Recognition of the PurS surface by a helical minibinder

The surface covered by the binder in this study lies on PurS, a subunit of bacterial phosphoribosylformylglycinamidine synthase. Part of it is the flank of a helix, where a proline and several alanines leave room for larger side chains from a partner. The rest includes a leucine-bearing loop with accessible backbone groups, and a lysine and a glutamate presented by strands.

Target sequence: MKVTVNVFLKNGVLDPAGKATEHALKSLGFSGVNGVRIGKQIILNLSDNSSDEDIKTMCEELLANTVIEDYEIIKG

The starting binder had 75 residues and three helices: RKSVRFFHIYRDASTFNGAVNLVLASGNASDDLREAVADFQEAFDDFFDAFLAGDEDEDLADELDDRHQDVLDLL

In silico complex, binder last:
């Protein structure tokens, strides 16, 4: 089965890659850019007997750094 | 755990590497910024090679963090 995990920084956490991306956009003339946030989309191909509890454990133990990130799980 | 911490270091550095490539592609980066990016990318390559070999090398992680901060300071 396909499971999508979107991982993103909590509000207020500095995003260095977002800052670099903002710098690049402004250098190309997009002066109206007032912040960039970059998340990660992790697409899992799991066996059909994978539980919701296992998927949550994957996120909590590895896929997200839960000190600074939140995540959402989308099945299908 | 140390292995999870090194995975997060790798993932964050890999993401930043993609973003600084956009800075280079913009064509307007200063010489100082270009040099800092090159130094970061060298440190990232060294860290990545060690990480794939299973070596959780704190000195390479520290160097990578320092070069990451050097680029960030110029943005």
């Amino acid at each position: 089965m396909k499971v999508t995990v979107n991982v993103f920084l909590k509000n207020g956490v500095l995003d260095p890659a977002g800052k670099a991306t903002e710098h690049a956009l402004k250098s190309l003339g997009f002066s109206g850019v007032n912040g960039v946030r970059i998340g990660k989309q992790i697409i899992l191909n799991l066996s059909d007997n994978s539980s919701d509890e296992d998927i949550k454990t994957m996120c909590e133990e590895l896929l997200a750094n839960t000190v600074i990130e939140d995540y959402e799980i989308i099945k299908g | 755990r140390k292995s999870v911490r090194f995975f997060h270091i790798y993932r964050d550095a890999s993401t930043f590497n993609g973003a600084v490539n956009l800075v280079l592609a913009s064509g307007n980066a200063s010489d100082d910024l270009r040099e800092a990016v090159a130094d970061f990318q060298e440190a990232f390559d060294d860290f990545f090679d060690a990480f794939l070999a299973g070596d959780e090398d704190e000195d390479l992680a520290d160097e990578l963090d320092d070069r990451h901060q050097d680029v960030l300071d110029l943005l």

All structures and outcomes described here were computed, and none was tested in the laboratory.

In the starting model, the binder's first helix ran across the site. Its Val4, Phe7 and His8 met target Leu62, and its Arg11 and Thr15 met target Lys40. Farther along, binder Phe16, Ala19, Val23 and Ser26 followed the target helix from Pro16 to Leu28, which was also touched by binder His68, Leu72 and Leu75. Each variant was made from, and compared with, the best design at that point, called the parent sequence. All replacements were in the binder.

1. With p.Phe16Val, predicted binding was weaker. The phenylalanine ring had rested on target Pro16 and Ala17, and the variant could not be placed reliably on the target. Valine is shorter and less suited to a helix, so it probably covered this shallow patch less well.

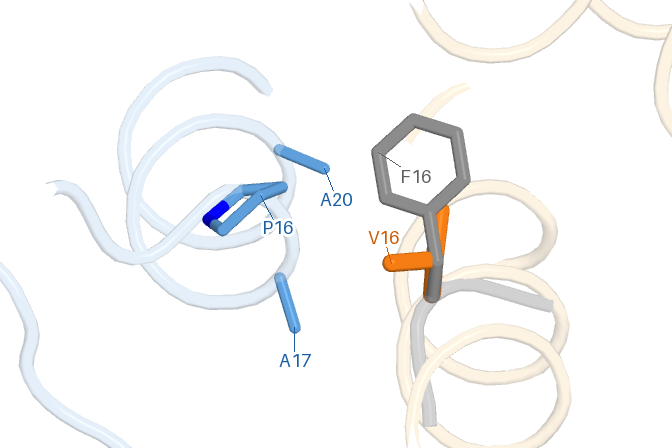
The p.Phe16Val site, with the old side chain in gray, the new one in orange, and target Pro16, Ala17 and Ala20 in blue. In every panel, a dashed line is a polar contact in that particular model; only those that persist from model to model count as bonds in the text.

2. The replacements p.Ser26Lys/p.Asn28Thr/p.Leu75Gln gave a predicted loss. In the parent, Ser26 touched target Leu28, Asn28 hydrogen-bonded to the backbone of target Ser27, and Leu75 lay against target Lys19, Ala20 and His23. No dependable arrangement emerged for the variant. Crowding at position 26 or added polarity at position 75 could have contributed, but the effects were not separable.

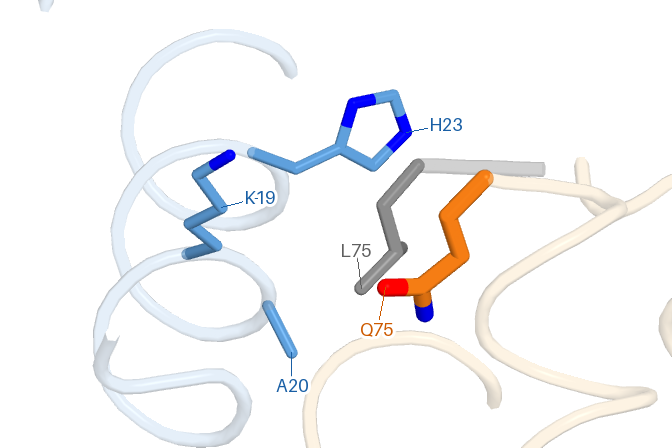
The p.Leu75Gln site beside target Lys19, Ala20 and His23.

3. For p.Phe7Leu/p.Arg11Tyr/p.Val20Glu/p.Leu33Tyr, computed binding went down sharply. Binder Arg11 had formed a salt bridge with target Glu69 and a hydrogen bond to the backbone of target Leu63, while Phe7 leaned on target Leu62. Binder Val20 and Leu33 had only grazed the surface. The variant's position was uncertain, but tyrosine cannot form that salt bridge, which may explain part of the loss.

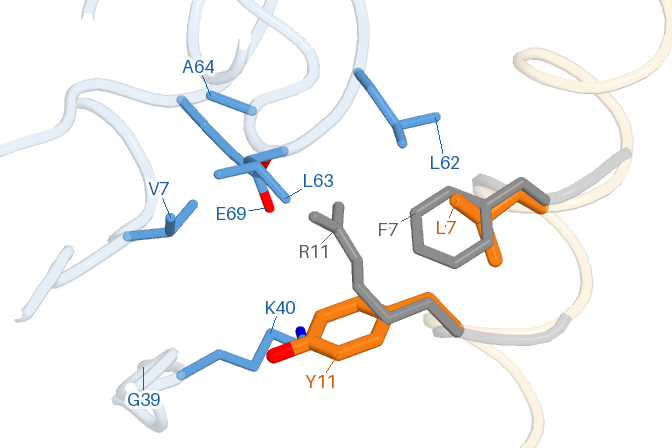
The p.Arg11Tyr and p.Phe7Leu sites, overlaid on the parent's pose, near target Lys40, Leu62, Leu63 and Glu69.

4. The replacement p.His68Gln was expected to enhance affinity. Histidine in the third helix had packed against target Pro16, whereas glutamine hardly reached it, so the contacts did not explain the gain. Glutamine's greater preference for helices is one possible cause. This variant became the parent sequence.

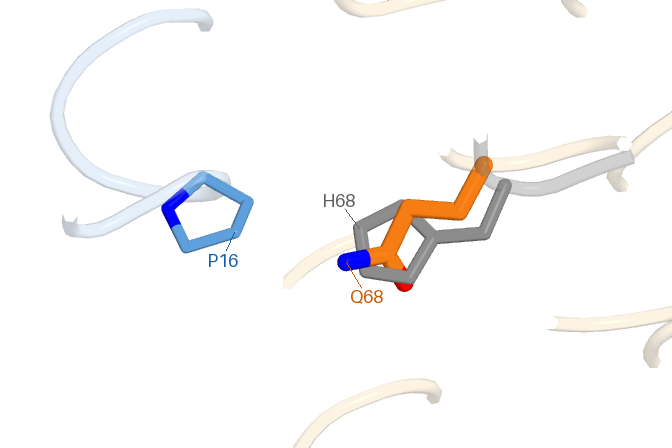
The p.His68Gln site beside target Pro16.

5. Predicted binding was reduced by p.Phe7Leu/p.Asn28Gln/p.Leu72Val/p.Leu75Val. Binder Leu7 still met target Leu62, but Gln28 touched target Ser27 without the former backbone hydrogen bond. Binder Val72 lost target Lys19, and Val75 lost target Ala20. Elsewhere, binder Thr15 left target Lys40, while Phe16 and Val23 gained contact with target Ala17 and His23, respectively. The shorter valines may have loosened the packing at the end of the chain, although neither was tested alone.

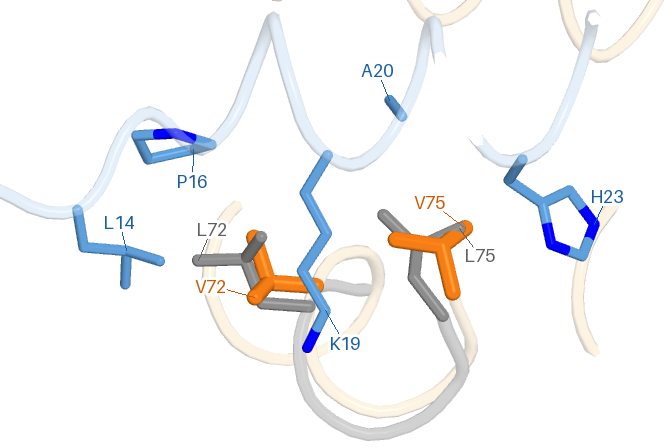
The p.Leu75Val and p.Leu72Val sites near target Pro16, Lys19, Ala20 and His23.

6. With p.Ser3Arg/p.Ala13Leu/p.Ser14Asp, predicted binding was essentially unchanged. None of these positions made lasting contact with the target before or after. Binder Phe16 picked up target Ala17 and Gln68 settled against target Pro16, without evident benefit. The parent sequence was retained.

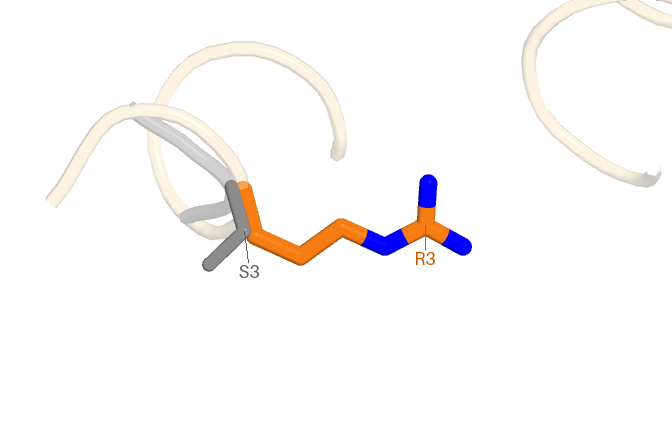
The p.Ser3Arg site, with no target residue near enough to be drawn.

7. The combination p.Phe7Tyr/p.Val23Ala/p.Leu75Arg produced a large predicted loss, and no bound arrangement could be trusted. Binder Phe7 had covered target Leu62, Val23 had covered target Ala20, and Leu75 had spanned target Lys19, Ala20 and His23. Each replacement made a nonpolar contact residue smaller or more polar, and arginine could also have been repelled by target Lys19. Any of these may have mattered.

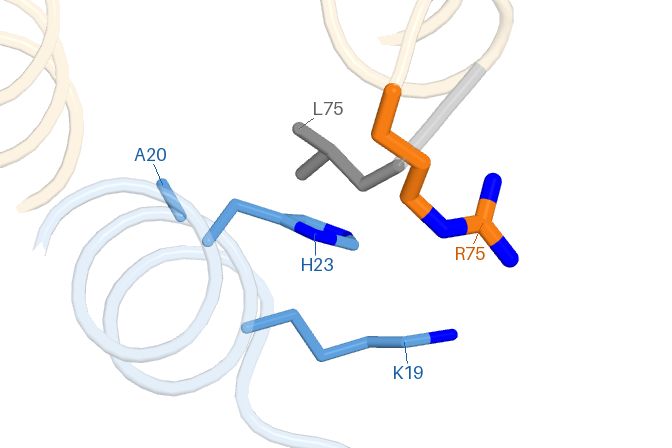
The p.Leu75Arg site beside target Lys19, Ala20 and His23.

8. After p.Val23Ile, computed binding stayed about level. Isoleucine kept the contact with target Ala20 and extended to target Ala24. The site evidently had room for another methyl group but gained little from it, and valine remained in the parent.

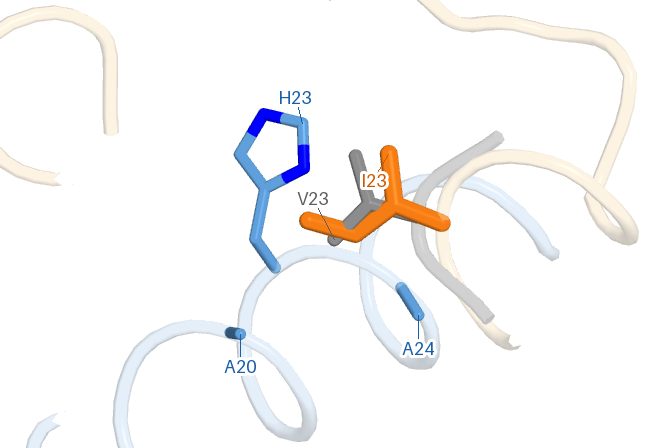
The p.Val23Ile site facing target Ala20, His23 and Ala24.

9. The variant p.Ser3Arg/p.Arg11Phe/p.Ser26Thr was expected to reduce affinity. Phenylalanine still packed against target Lys40 and removed the closeness of like charges there, but it gave up the salt bridge to target Glu69 and the hydrogen bond to target Leu63. Binder Thr15 also lost its contact with Lys40. Binder Thr26 added target Ala24 to its contact with Leu28, and Arg3 stayed clear of the target. The missing polar bonds at position 11 were a plausible cause, though not an isolated one.

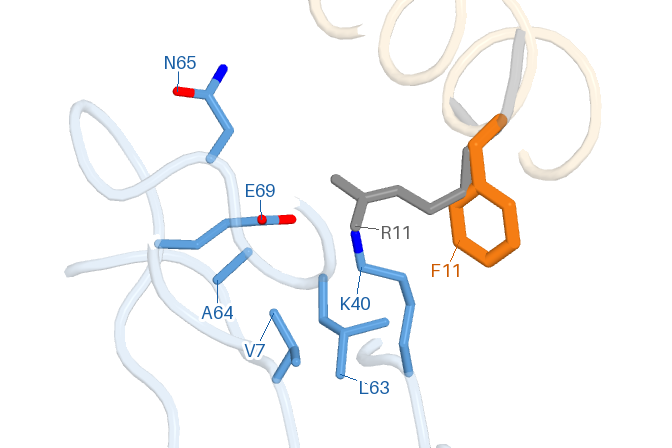
The p.Arg11Phe site among target Lys40, Leu63, Asn65 and Glu69.

10. With p.Ser26Thr alone, predicted binding was much weaker. Serine had sat against target Leu28, and the variant had no well-defined placement. Since threonine had fitted here in the preceding variant, a simple clash was an unconvincing explanation, and the contacts left the size of the loss unexplained.

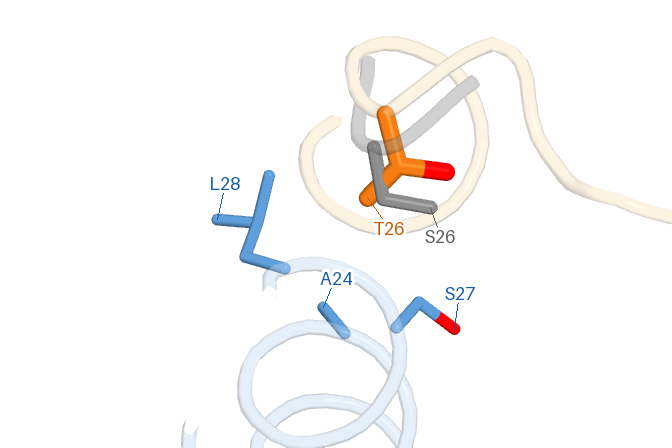
The p.Ser26Thr site, overlaid on the parent's pose, with target Ala24, Ser27 and Leu28.

11. The set p.Val20Leu/p.Ser26Thr/p.Asn28Lys/p.Asp32Glu gave a predicted gain. Binder Thr26 now nestled among target Ala24, Ser27 and Leu28, and Lys28 lay against target Ser27 in place of asparagine's hydrogen bond. Binder Leu20 only brushed target Ala20, as valine had, and Glu32 stayed off the interface. Binder Phe16 gained target Ala20, and Gln68 gained target Pro16. The contrast with variant 10 suggested that the effect of threonine depended on the accompanying residues. All four replacements were carried forward.

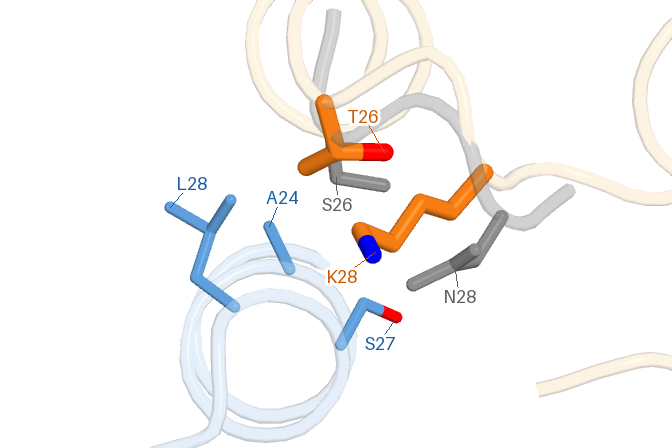
The p.Ser26Thr and p.Asn28Lys sites with target Ala24, Ser27 and Leu28.

12. For p.Arg11Pro/p.Thr15Asn/p.Leu33Lys/p.Leu75Tyr, predicted binding was greatly reduced, and the complex could not be modelled with confidence. In the parent, Thr15 hydrogen-bonded to target Lys40, next to the bonds from Arg11 to target Leu63 and Glu69. Proline cannot make arginine's bonds and, lacking a backbone amide hydrogen, probably disturbed the first helix. The changes at binder Leu33 and Leu75, both near target His23, may have added to the loss.

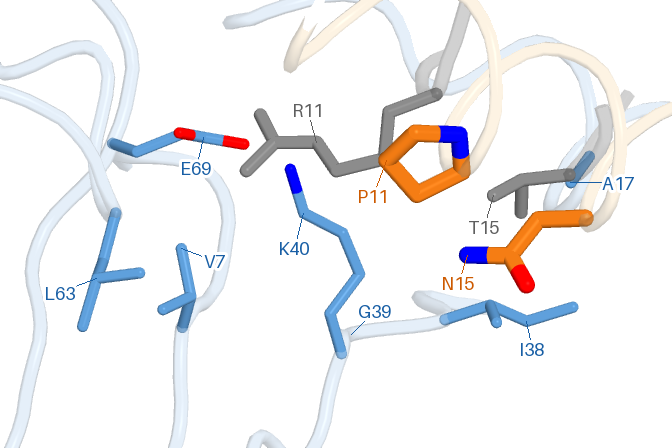
The p.Arg11Pro and p.Thr15Asn sites near target Ala17, Lys40, Leu63 and Glu69.

13. With p.Ser14Asp/p.Glu35Asp/p.Glu42Asp, computed binding went up. Neither the old nor the new residues touched the target consistently, so any effect was presumably indirect, through charge or the binder's conformation. Asp14 had also appeared in variant 6, with different partners and no gain. The three aspartates entered the parent sequence together.

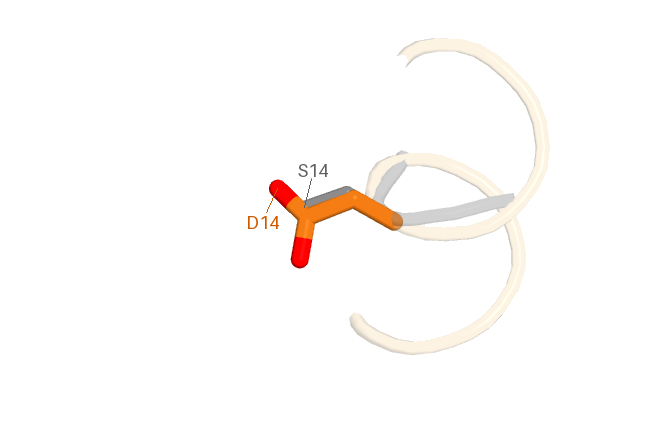
The p.Ser14Asp site, with no target residue close enough to appear.

14. The replacements p.Phe48Lys/p.Glu56Asp/p.Asp66Arg improved predicted binding. They lay in the second helix, the following loop and the third helix, all without stable target contacts. They made the acidic binder less negative, which might have eased repulsion within it, but the interface offered no explanation. This variant became the parent.

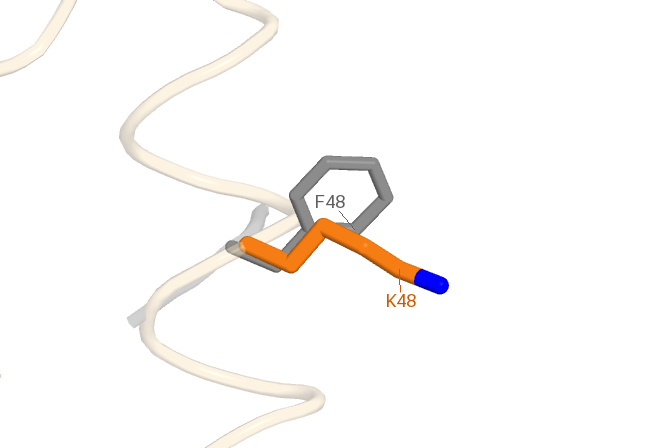
The p.Phe48Lys site, with no target residue within drawing range.

15. The combination p.His8Asn/p.Arg11Ile/p.Thr15Ile/p.Leu74Arg brought a large predicted loss. Binder His8 had hydrogen-bonded to the backbone of target Leu62 and rested on target Asn65, whereas the shorter asparagine scarcely reached Leu62. Binder Ile11 lost the bonds to target Leu63 and Glu69, and Ile15 touched target Lys40 without hydrogen-bonding to it. Binder position 74 lost a marginal contact with target His23, and Phe16 left target Ala20. A new salt bridge from binder Asp12 to Lys40 apparently could not make up for the dismantled polar network.

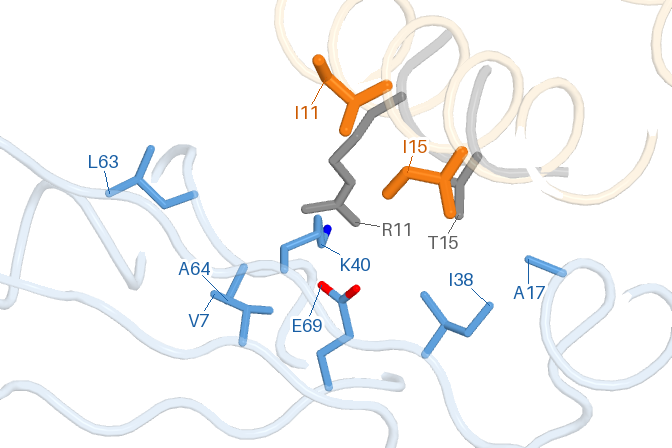
The p.Arg11Ile and p.Thr15Ile sites near target Ile38, Lys40, Leu63 and Glu69.

16. With p.Thr15Phe, computed binding went down. The ring kept contact with target Lys40 and spread onto target Ala17 and Ile38, but the hydrogen bond to the lysine was gone. This single replacement suggested that a small hydroxyl-bearing partner suited the charged side chain better than broader nonpolar coverage did.

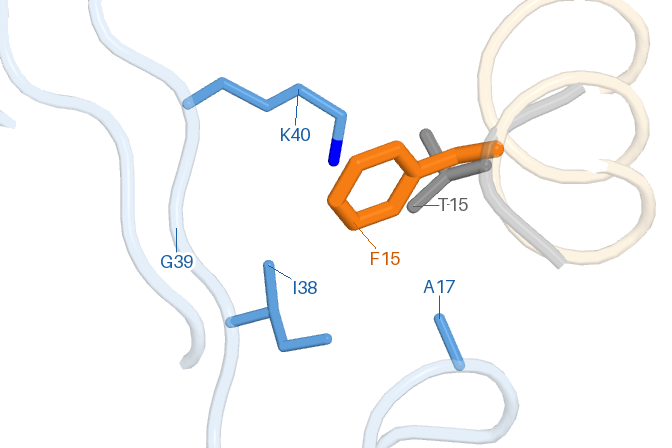
The p.Thr15Phe site with target Ala17, Ile38, Gly39 and Lys40.

17. For p.His8Gln/p.Phe16Val/p.Thr26Ile, predicted binding was far weaker. Binder Gln8 hydrogen-bonded to the backbone of target Leu62 and Ala64, and Ile26 kept threonine's neighbours. Binder Val16 touched target Pro16 and Ala17, where phenylalanine had touched Pro16 and Ala20. Binder Asp12, Leu20 and Val23 even gained contacts with target Lys40, Ala20 and His23, respectively. The contacts therefore did not account for the loss, although variant 1 made removal of the aromatic ring a likely contributor.

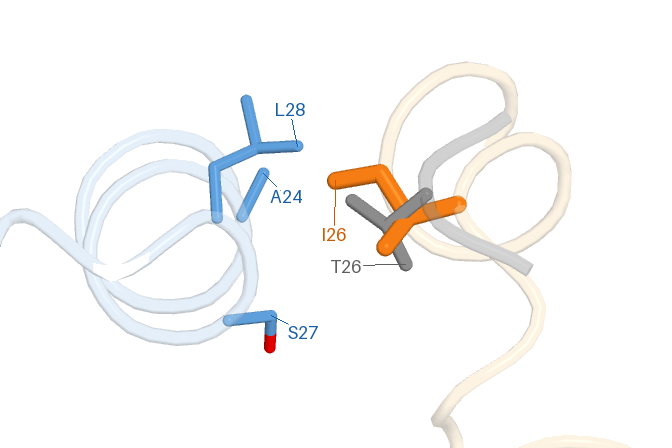
The p.Thr26Ile site with target Ala24, Ser27 and Leu28.

The best design was variant 14, which also carried the replacements of variants 4, 11 and 13. Its predicted binding was far stronger than that of the starting binder, and its interface was modelled with confidence.

Final sequence: RKSVRFFHIYRDADTFNGALNLVLATGKASDELRDAVADFQDAFDDFKDAFLAGDDDEDLADELDRRQQDVLDLL

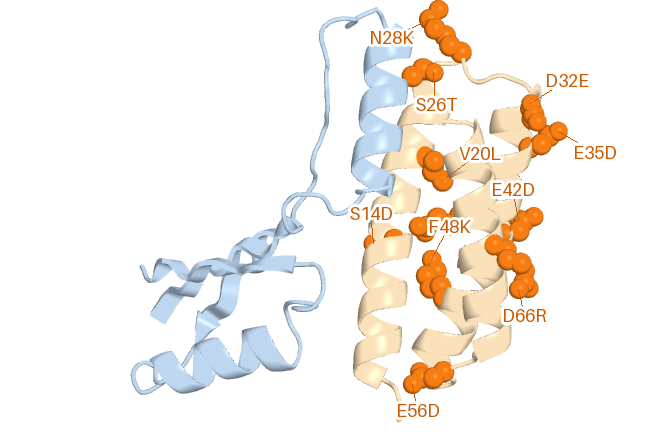
The whole final complex, with the target in pale blue, the binder in pale orange and side chains that differ from the start as orange spheres.

Overall, the predictions favored a binder helix that matched polar groups at one end of the site and nonpolar surface at the other. At the polar end, they favored His8 bonded to the backbone of target Leu62, Arg11 reaching target Leu63 and Glu69, and Thr15 bonded to target Lys40, with Phe7 lying on Leu62 alongside. Along the target helix, they favored an aromatic ring at binder position 16 over target Pro16, valine or isoleucine at position 23 over target Ala20, and leucines at positions 72 and 75. Single replacements supported the preferences at positions 15, 16 and 23, while the others rested on combined changes.

Glutamine was preferred to histidine at binder position 68, and Thr26 was favored only when it arrived with Leu20, Lys28 and Glu32. Changes away from the interface also brought predicted gains, for reasons that remained unclear. The predictions disfavored shrinking Phe16, placing a bulky nonpolar residue at position 15, and every combination that removed Arg11 or Leu75, even when new contacts formed elsewhere.